Mutating a nanobody against an archaeal lipoate-protein ligase

The target was the lipoate-protein ligase of an Altiarchaeota archaeon.

Target sequence, possibly a single domain of the enzyme: MELHEVDHKVPNGKLIRIKAALMGNSIQQITITGDFFLHPEERIVELERVLVGYEVDERKITSITNRILSGTTMVGISSNELTKAIMKLRSI

Starting nanobody, numbered sequentially rather than by an antibody scheme: QVQLVESGGGLVQPRGSLRLSCAASGFTDDILSISWYRQAPGKEREMVSTIYMPSGSTNYSDSVKGRFTISRDNAKNTVYLHMNSLKPEDTAVYYCNAVTLDSSPWGQGTQVTVSS

Predicted starting complex, target first:
Amino acid sequence: MELHEVDHKVPNGKLIRIKAALMGNSIQQITITGDFFLHPEERIVELERVLVGYEVDERKITSITNRILSGTTMVGISSNELTKAIMKLRSI
Amino acid sequence: QVQLVESGGGLVQPRGSLRLSCAASGFTDDILSISWYRQAPGKEREMVSTIYMPSGSTNYSDSVKGRFTISRDNAKNTVYLHMNSLKPEDTAVYYCNAVTLDSSPWGQGTQVTVSS
Repeated sequence: MELHEVDHKVPNGKLIRIKAALMGNSIQQITITGDFFLHPEERIVELERVLVGYEVDERKITSITNRILSGTTMVGISSNELTKAIMKLRSI
Repeated sequence: QVQLVESGGGLVQPRGSLRLSCAASGFTDDILSISWYRQAPGKEREMVSTIYMPSGSTNYSDSVKGRFTISRDNAKNTVYLHMNSLKPEDTAVYYCNAVTLDSSPWGQGTQVTVSS
């Protein structure tokens, strides 16, 4: 299982780094890091757990990311920018 | 429009076991996770365990790790909490909660009482 790493710099914002293991287009493991602020921070861990087993599909990733991060405080990123970061896994 | 019904609560002796069931009905295809929570009298509701869809991976609170097991039967849309080595501190109303794409429904709860 190979880890894929992508970086996504949010314009006028922060860096998002995605490390993921894929089986075909399906997420087997994913870690989301960066120099952004997100509170409560446990929501990033929850998002990582929920995403395992889903394919990298824009409609599904958008829906899940928006749902899991609903109500969080974010500085330097947004749910849309996180979705864009995750979708970079498709270009590998 | 997901509905959750808990069952399996009751009175049990210390070091005993129980299995709780959380049956989901309605539009269940959008369920992302199902969790068990518990609330003892005078205490805040606390997470016990979560199972994630579609991976089936699980997470446990430290207080129940090694004693409780969460599992699912997708054919019946049912999630179970198998509780072993029960302690009086486990006495609580146990609730299941689903996170779906558009809602977070709760069941009405089932009482577990571990005699002291």

All structures and outcomes here were computed, not measured, with effects on binding inferred from models of the complex and the scores of their interfaces.

The first mutant changed P to G at position 54, in the binder's CDR2, where proline had rested against the target's loop residues G53 and Y54. It was superior to the starting design by the score and became the template, the design on which further mutations were made. Glycine only grazed the loop, but the neighboring binder residue S55 gained a backbone-to-backbone hydrogen bond with target V52. Replacing rigid proline with flexible glycine probably let the two backbones line up.

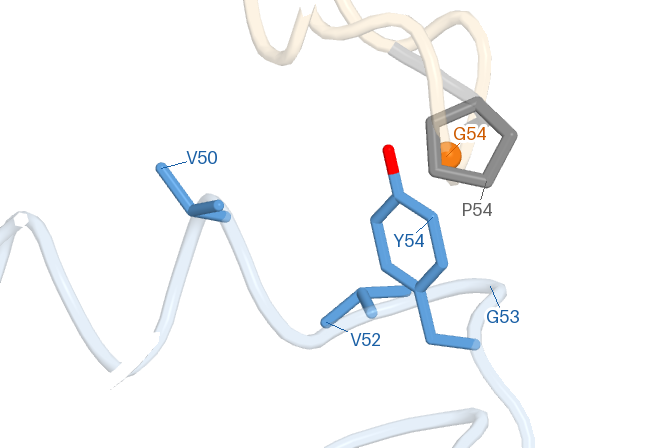
P to G at binder position 54 near target V52, G53 and Y54, with the old side chain gray, the new one orange and target residues blue. Each close-up shows one of several predicted models, with close polar atoms joined by dashes; the discussion ignores those that don't recur across predictions.

The next mutant combined Y to N at position 52 in CDR2 with T to E at position 100 in CDR3. The binder's Y52 had hydrogen bonded to target E46 and lain against E46, R49 and V50, all helix residues, while the backbone of T100 had bonded to target R67. The predicted effect was strongly negative. No reliable binding arrangement emerged. Losing the aromatic ring could have been responsible, but so could the new charge, and the pair did not separate the two.

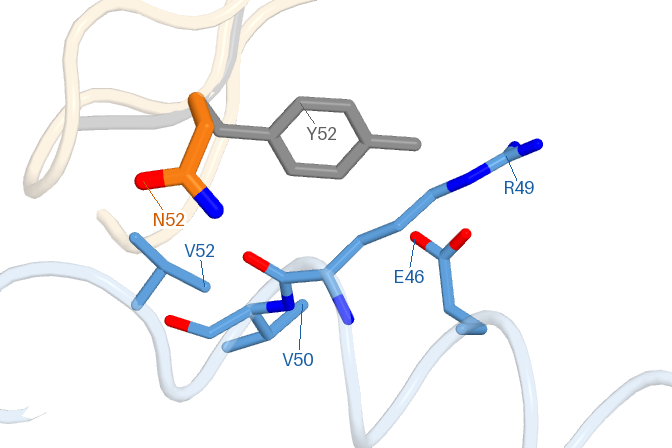
Y to N at binder position 52, overlaid on the template's pose beside target E46, R49 and V50.

In CDR3, S to E at position 104 replaced a serine that hydrogen bonded to target R67. The mutation was predicted to be neutral and was not kept. Glutamate formed a salt bridge with R67, while the backbone bond from binder S103 to that arginine disappeared. The gain and the loss may simply have canceled.

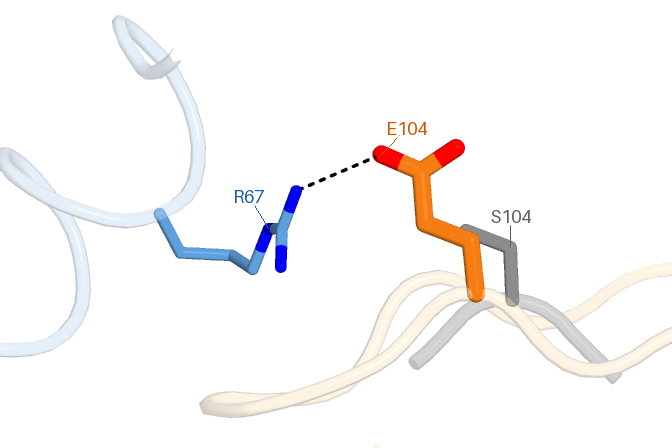
S to E at binder position 104, with target R67.

T to W at position 100 put a large aromatic group on a residue that had held target R67 through its backbone. By the score, this mutant was far inferior to the template. The backbone bond survived, so the contacts did not explain the drop. Tryptophan may have been hard to accommodate in the CDR3 loop.

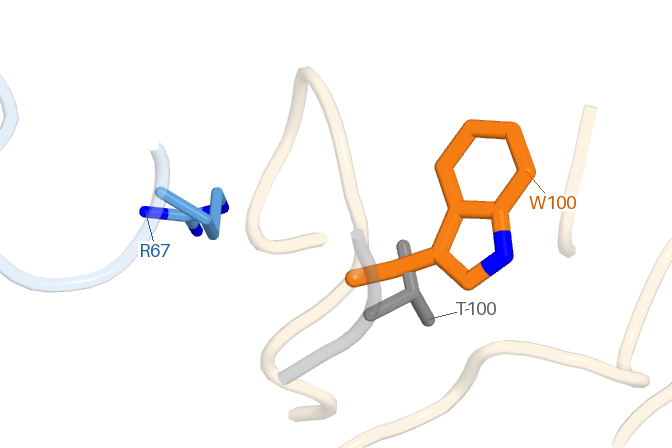
T to W at binder position 100, with target R67.

Next door, V to A at position 99 shortened a side chain that only brushed the target's helix residues R67 and I68. This was predicted to be deleterious. Alanine still grazed R67 but no longer reached I68. Valine may have supplied a little hydrophobic cover there, or helped support CDR3.

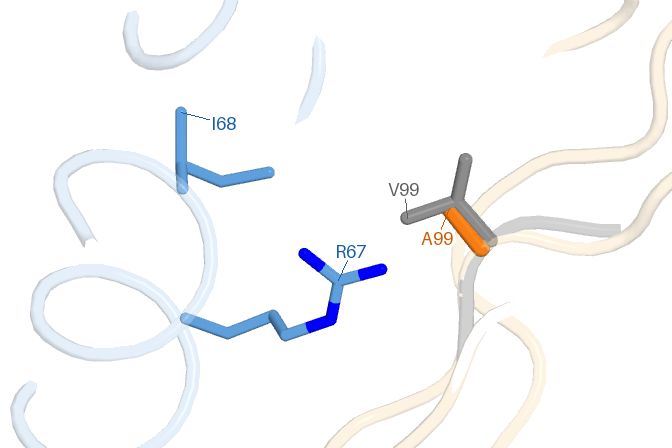
V to A at binder position 99, near target R67 and I68.

In CDR1, I to N at position 31 altered a residue in marginal contact with target Y54. The mutation had a large negative predicted effect. Asparagine made the same faint contact, leaving no clear explanation at the interface. One possibility is that the hydrophobic isoleucine helped organize the binder's own loops.

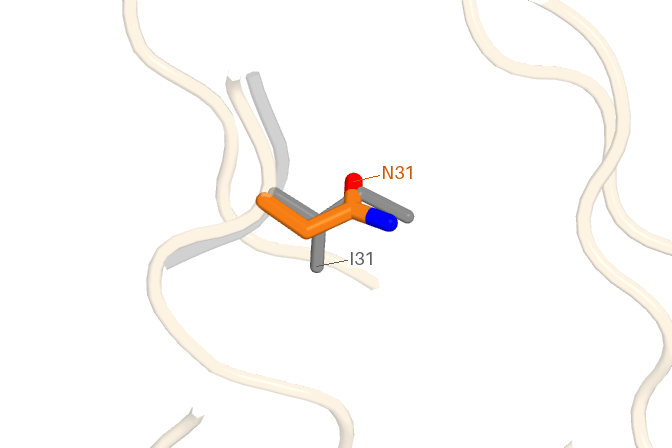
I to N at binder position 31, with no target residue close enough to be drawn.

Y to G at position 52 removed the whole side chain that had met target E46, R49 and V50. The mutant was far inferior by the score, and the model could not place it on the target with confidence. Because this mutation came alone, it pointed to the tyrosine as an anchor, probably through the broad surface its ring laid against the helix.

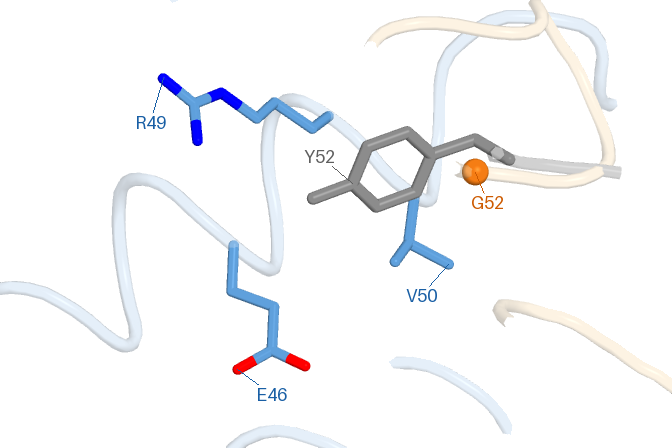
Y to G at binder position 52, facing target E46, R49 and V50.

L to R at position 32, in CDR1, replaced a leucine that nestled against target V50 and I64 in the template. It was predicted to be strongly deleterious, and no dependable pose was found. Leucine suits such a nonpolar patch, whereas arginine would likely have had to bury a charge there, not far from the target's own positive R67.

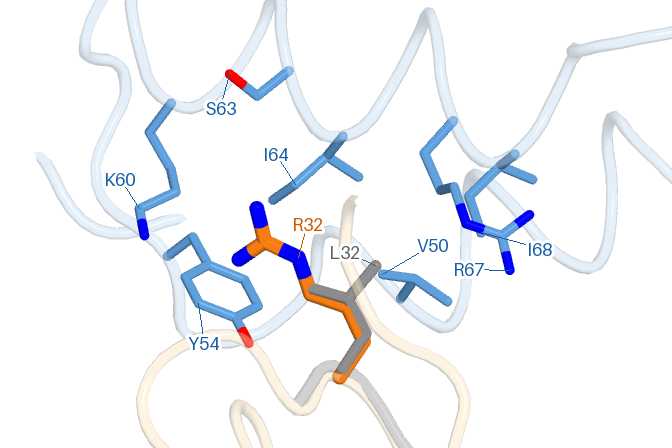
L to R at binder position 32, superimposed on the template's pose among target residues including V50, I64, R67 and I68.

S to R at position 57 changed a CDR2 residue that had no consistent contact with the target. The predicted effect was positive, and this mutant became the template. Arginine reached a target strand, hydrogen bonding to the backbone of Q28 and to Q29, although binder L101 lost its contact with target I64. The long side chain, rich in hydrogen bond donors, apparently extended the interface to polar partners that serine could not reach.

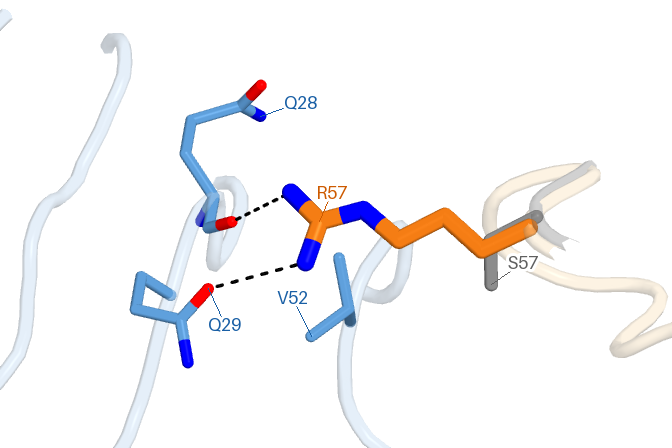
S to R at binder position 57, with target Q28, Q29 and V52.

S to Q at position 103 lengthened a CDR3 residue whose backbone bonded to target R67. The score rated the mutant about level with the template, which stayed as it was. Glutamine kept the same bond. Since that interaction used the main chain, exchanging one neutral polar side chain for another probably mattered little.

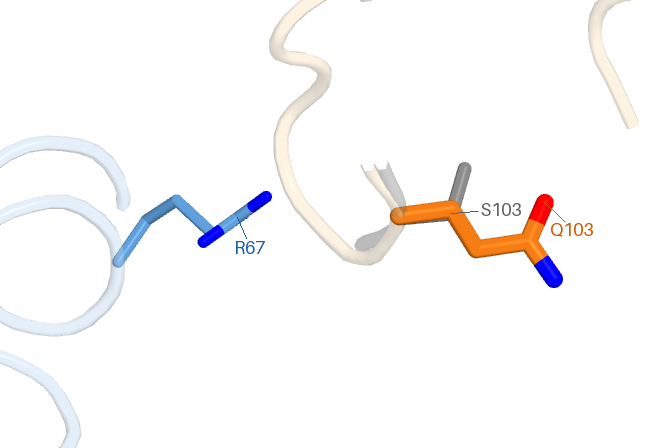
S to Q at binder position 103, with target R67.

G to Y at position 54 placed a ring where the binder's glycine had skimmed target V52, G53 and Y54. This mutant proved far inferior by the score. The new tyrosine packed against target G53 and Y54, and binder R57 settled against target V52. However, binder S55 lost its backbone bond to V52, and binder L32 lost contact with target I64. The added bulk seemed to hold the two backbones apart, at a cost that the extra packing did not repay.

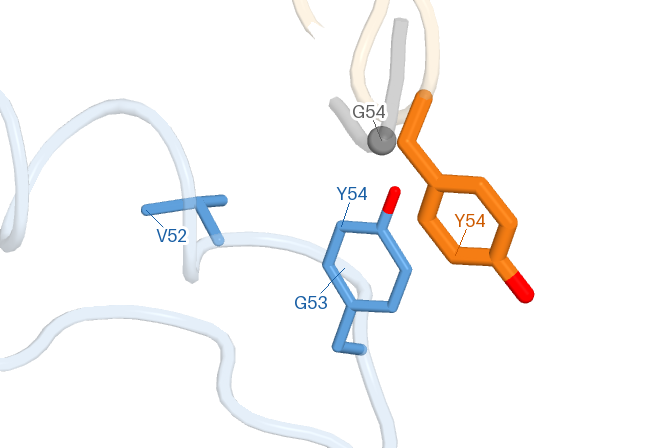
G to Y at binder position 54, against target V52, G53 and Y54.

G to L at position 54 offered the same lightly touched target loop an aliphatic side chain. The predicted effect was negative, though less so than with tyrosine. Leucine made the same gains and losses, and binder L101 also regained target I64, which may have softened the penalty. Proline, tyrosine and leucine had all packed on the loop, and all lacked the bond between binder S55 and target V52. That suggested the close backbone approach was worth more than side-chain contact here.

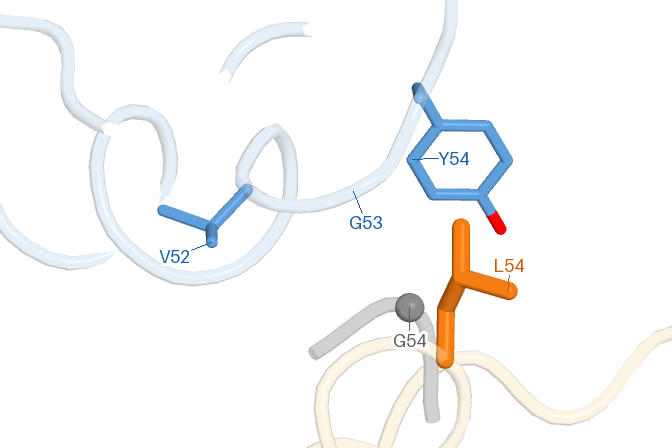
G to L at binder position 54, against target V52, G53 and Y54.

Another mutant paired N to D at position 59 in CDR2 with S to Y at position 103. The asparagine had just reached target R49, and the serine had bonded to target R67 through its backbone. Together the mutations were predicted to be deleterious. D59 formed a salt bridge with R49, Y103 kept the backbone bond, and binder L101 regained target I64. But binder R57 lost its bond to target Q28 and lay against R49, bringing two positive charges together, while binder Y52 lost its hold on target E46. The aspartate may have drawn both arginines toward itself, though neither mutation was tested alone.

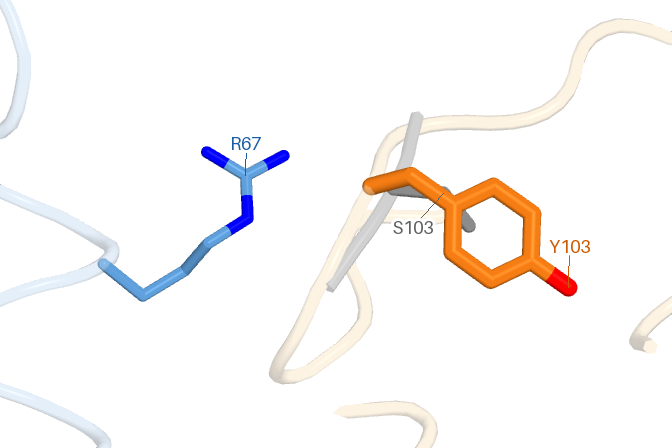
S to Y at binder position 103, one of the two mutations, with target R67.

S to V at position 55 altered the CDR2 serine that both rested on target V52 and bonded to its backbone. A strongly negative effect was predicted. Valine preserved the packing but not the hydrogen bond. Its branched side chain may have disfavored the local conformation that the bond required, echoing the results at position 54.

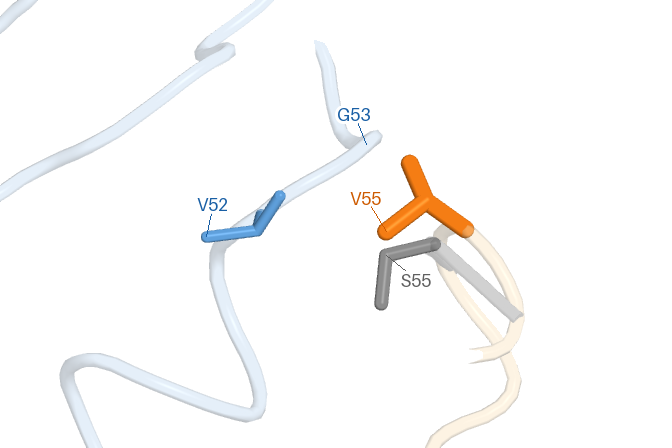
S to V at binder position 55, beside target V52 and G53.

Y to K at position 52 exchanged the ring that lay across target E46, R49 and V50 for a flexible, positive side chain. The score placed this mutant far below the template, with no convincing pose. Lysine could in principle have paired with E46, but it lacked tyrosine's flat surface and would also have been near the positive R49.

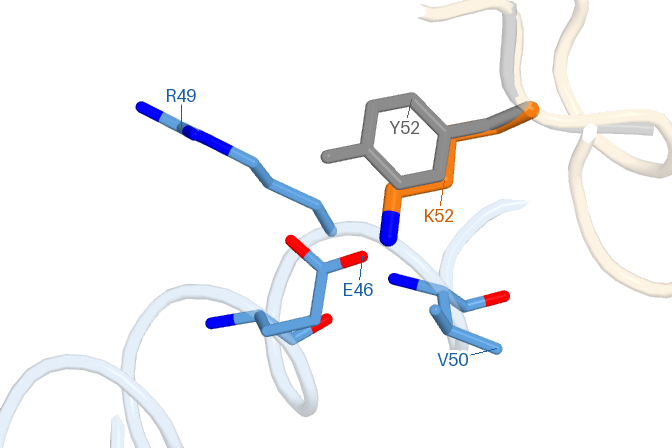
Y to K at binder position 52, laid onto the template's pose near target E46, R49 and V50.

Y to R at position 52 was then combined with G to N at position 54, changing both the tyrosine on the target's E46 to V50 stretch and the glycine beside its V52 to Y54 loop. The pair was predicted to be highly deleterious, and the binding arrangement was again uncertain. Either mutation could have been responsible, since other substitutions at each position had been unfavorable on their own.

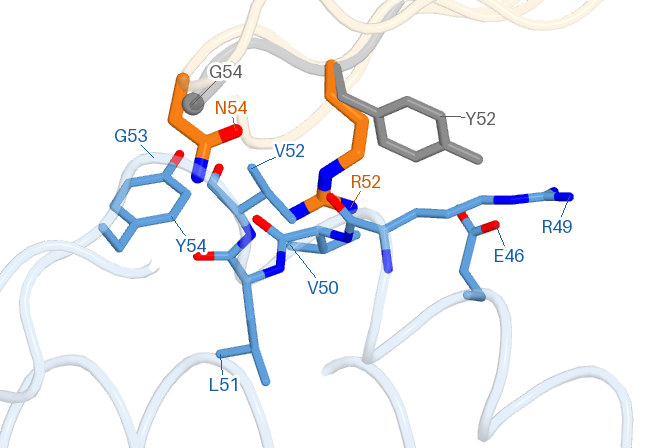
Y to R at binder position 52 and G to N at position 54, overlaid on the template's pose with target E46, R49 and V50 through Y54.

S to Y at position 33 in CDR1 came together with D to G at position 102 in CDR3. The serine had made only slight contact with target E46, and the aspartate with target R67. This mutant was superior by the score and became the template. Y33 hydrogen bonded to E46 and packed against E46 and target V50, taking over the E46 contacts from binder Y52, which stayed on R49 and V50. G102 still only grazed R67, and binder L101 recovered target I64. A second ring on the helix was a plausible source of the gain, but glycine might also have relaxed CDR3, so the credit could not be divided.

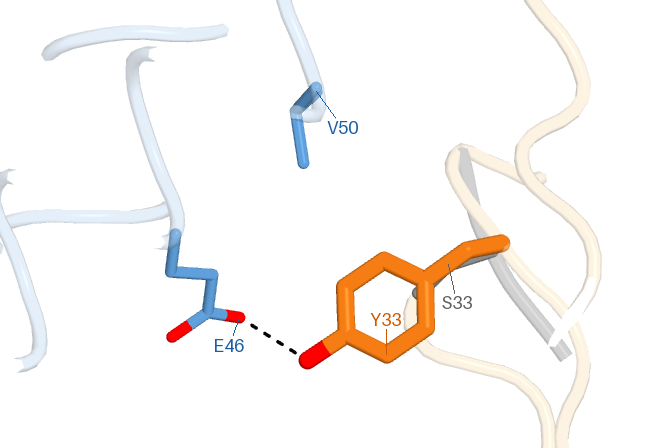
S to Y at binder position 33, with target E46 and V50.

That mutant was the best design overall. It carried S to Y at position 33, P to G at position 54, S to R at position 57 and D to G at position 102. It was far superior to the starting nanobody by the score, and its interface was predicted with confidence.

Final sequence: QVQLVESGGGLVQPRGSLRLSCAASGFTDDILYISWYRQAPGKEREMVSTIYMGSGRTNYSDSVKGRFTISRDNAKNTVYLHMNSLKPEDTAVYYCNAVTLGSSPWGQGTQVTVSS

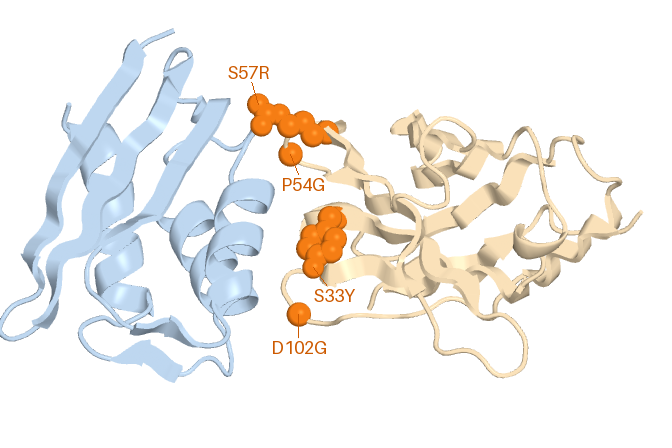
The whole final complex, with the target pale blue, the binder pale orange and the side chains that differ from the start shown as orange spheres.

For this target, the predictions favored a nonpolar center bordered by hydrogen bonds. Binder L32 covered target V50 and I64, and L101 lay on S63 and I64. Tyrosines at binder positions 33 and 52 covered target E46, R49 and V50, with one of them bonding to E46. In CDR2, the models preferred glycine at 54 and serine at 55, which allowed backbone pairing with target V52, and arginine at 57 to reach target Q28 and Q29. In CDR3, T100, S103 and S104 held target R67, largely through the backbone, and glutamine at 103 or glutamate at 104 was tolerated without gain. Binder I31 and V99 appeared worth keeping despite their faint contacts.

The predictions disfavored replacing the binder's Y52 with a small or positive residue, putting a positive charge at 32, adding bulk at 54 or 100, and placing valine at 55. Neither new salt bridge came with a better score, and extra packing was predicted to be a poor trade when it cost the backbone bond to target V52.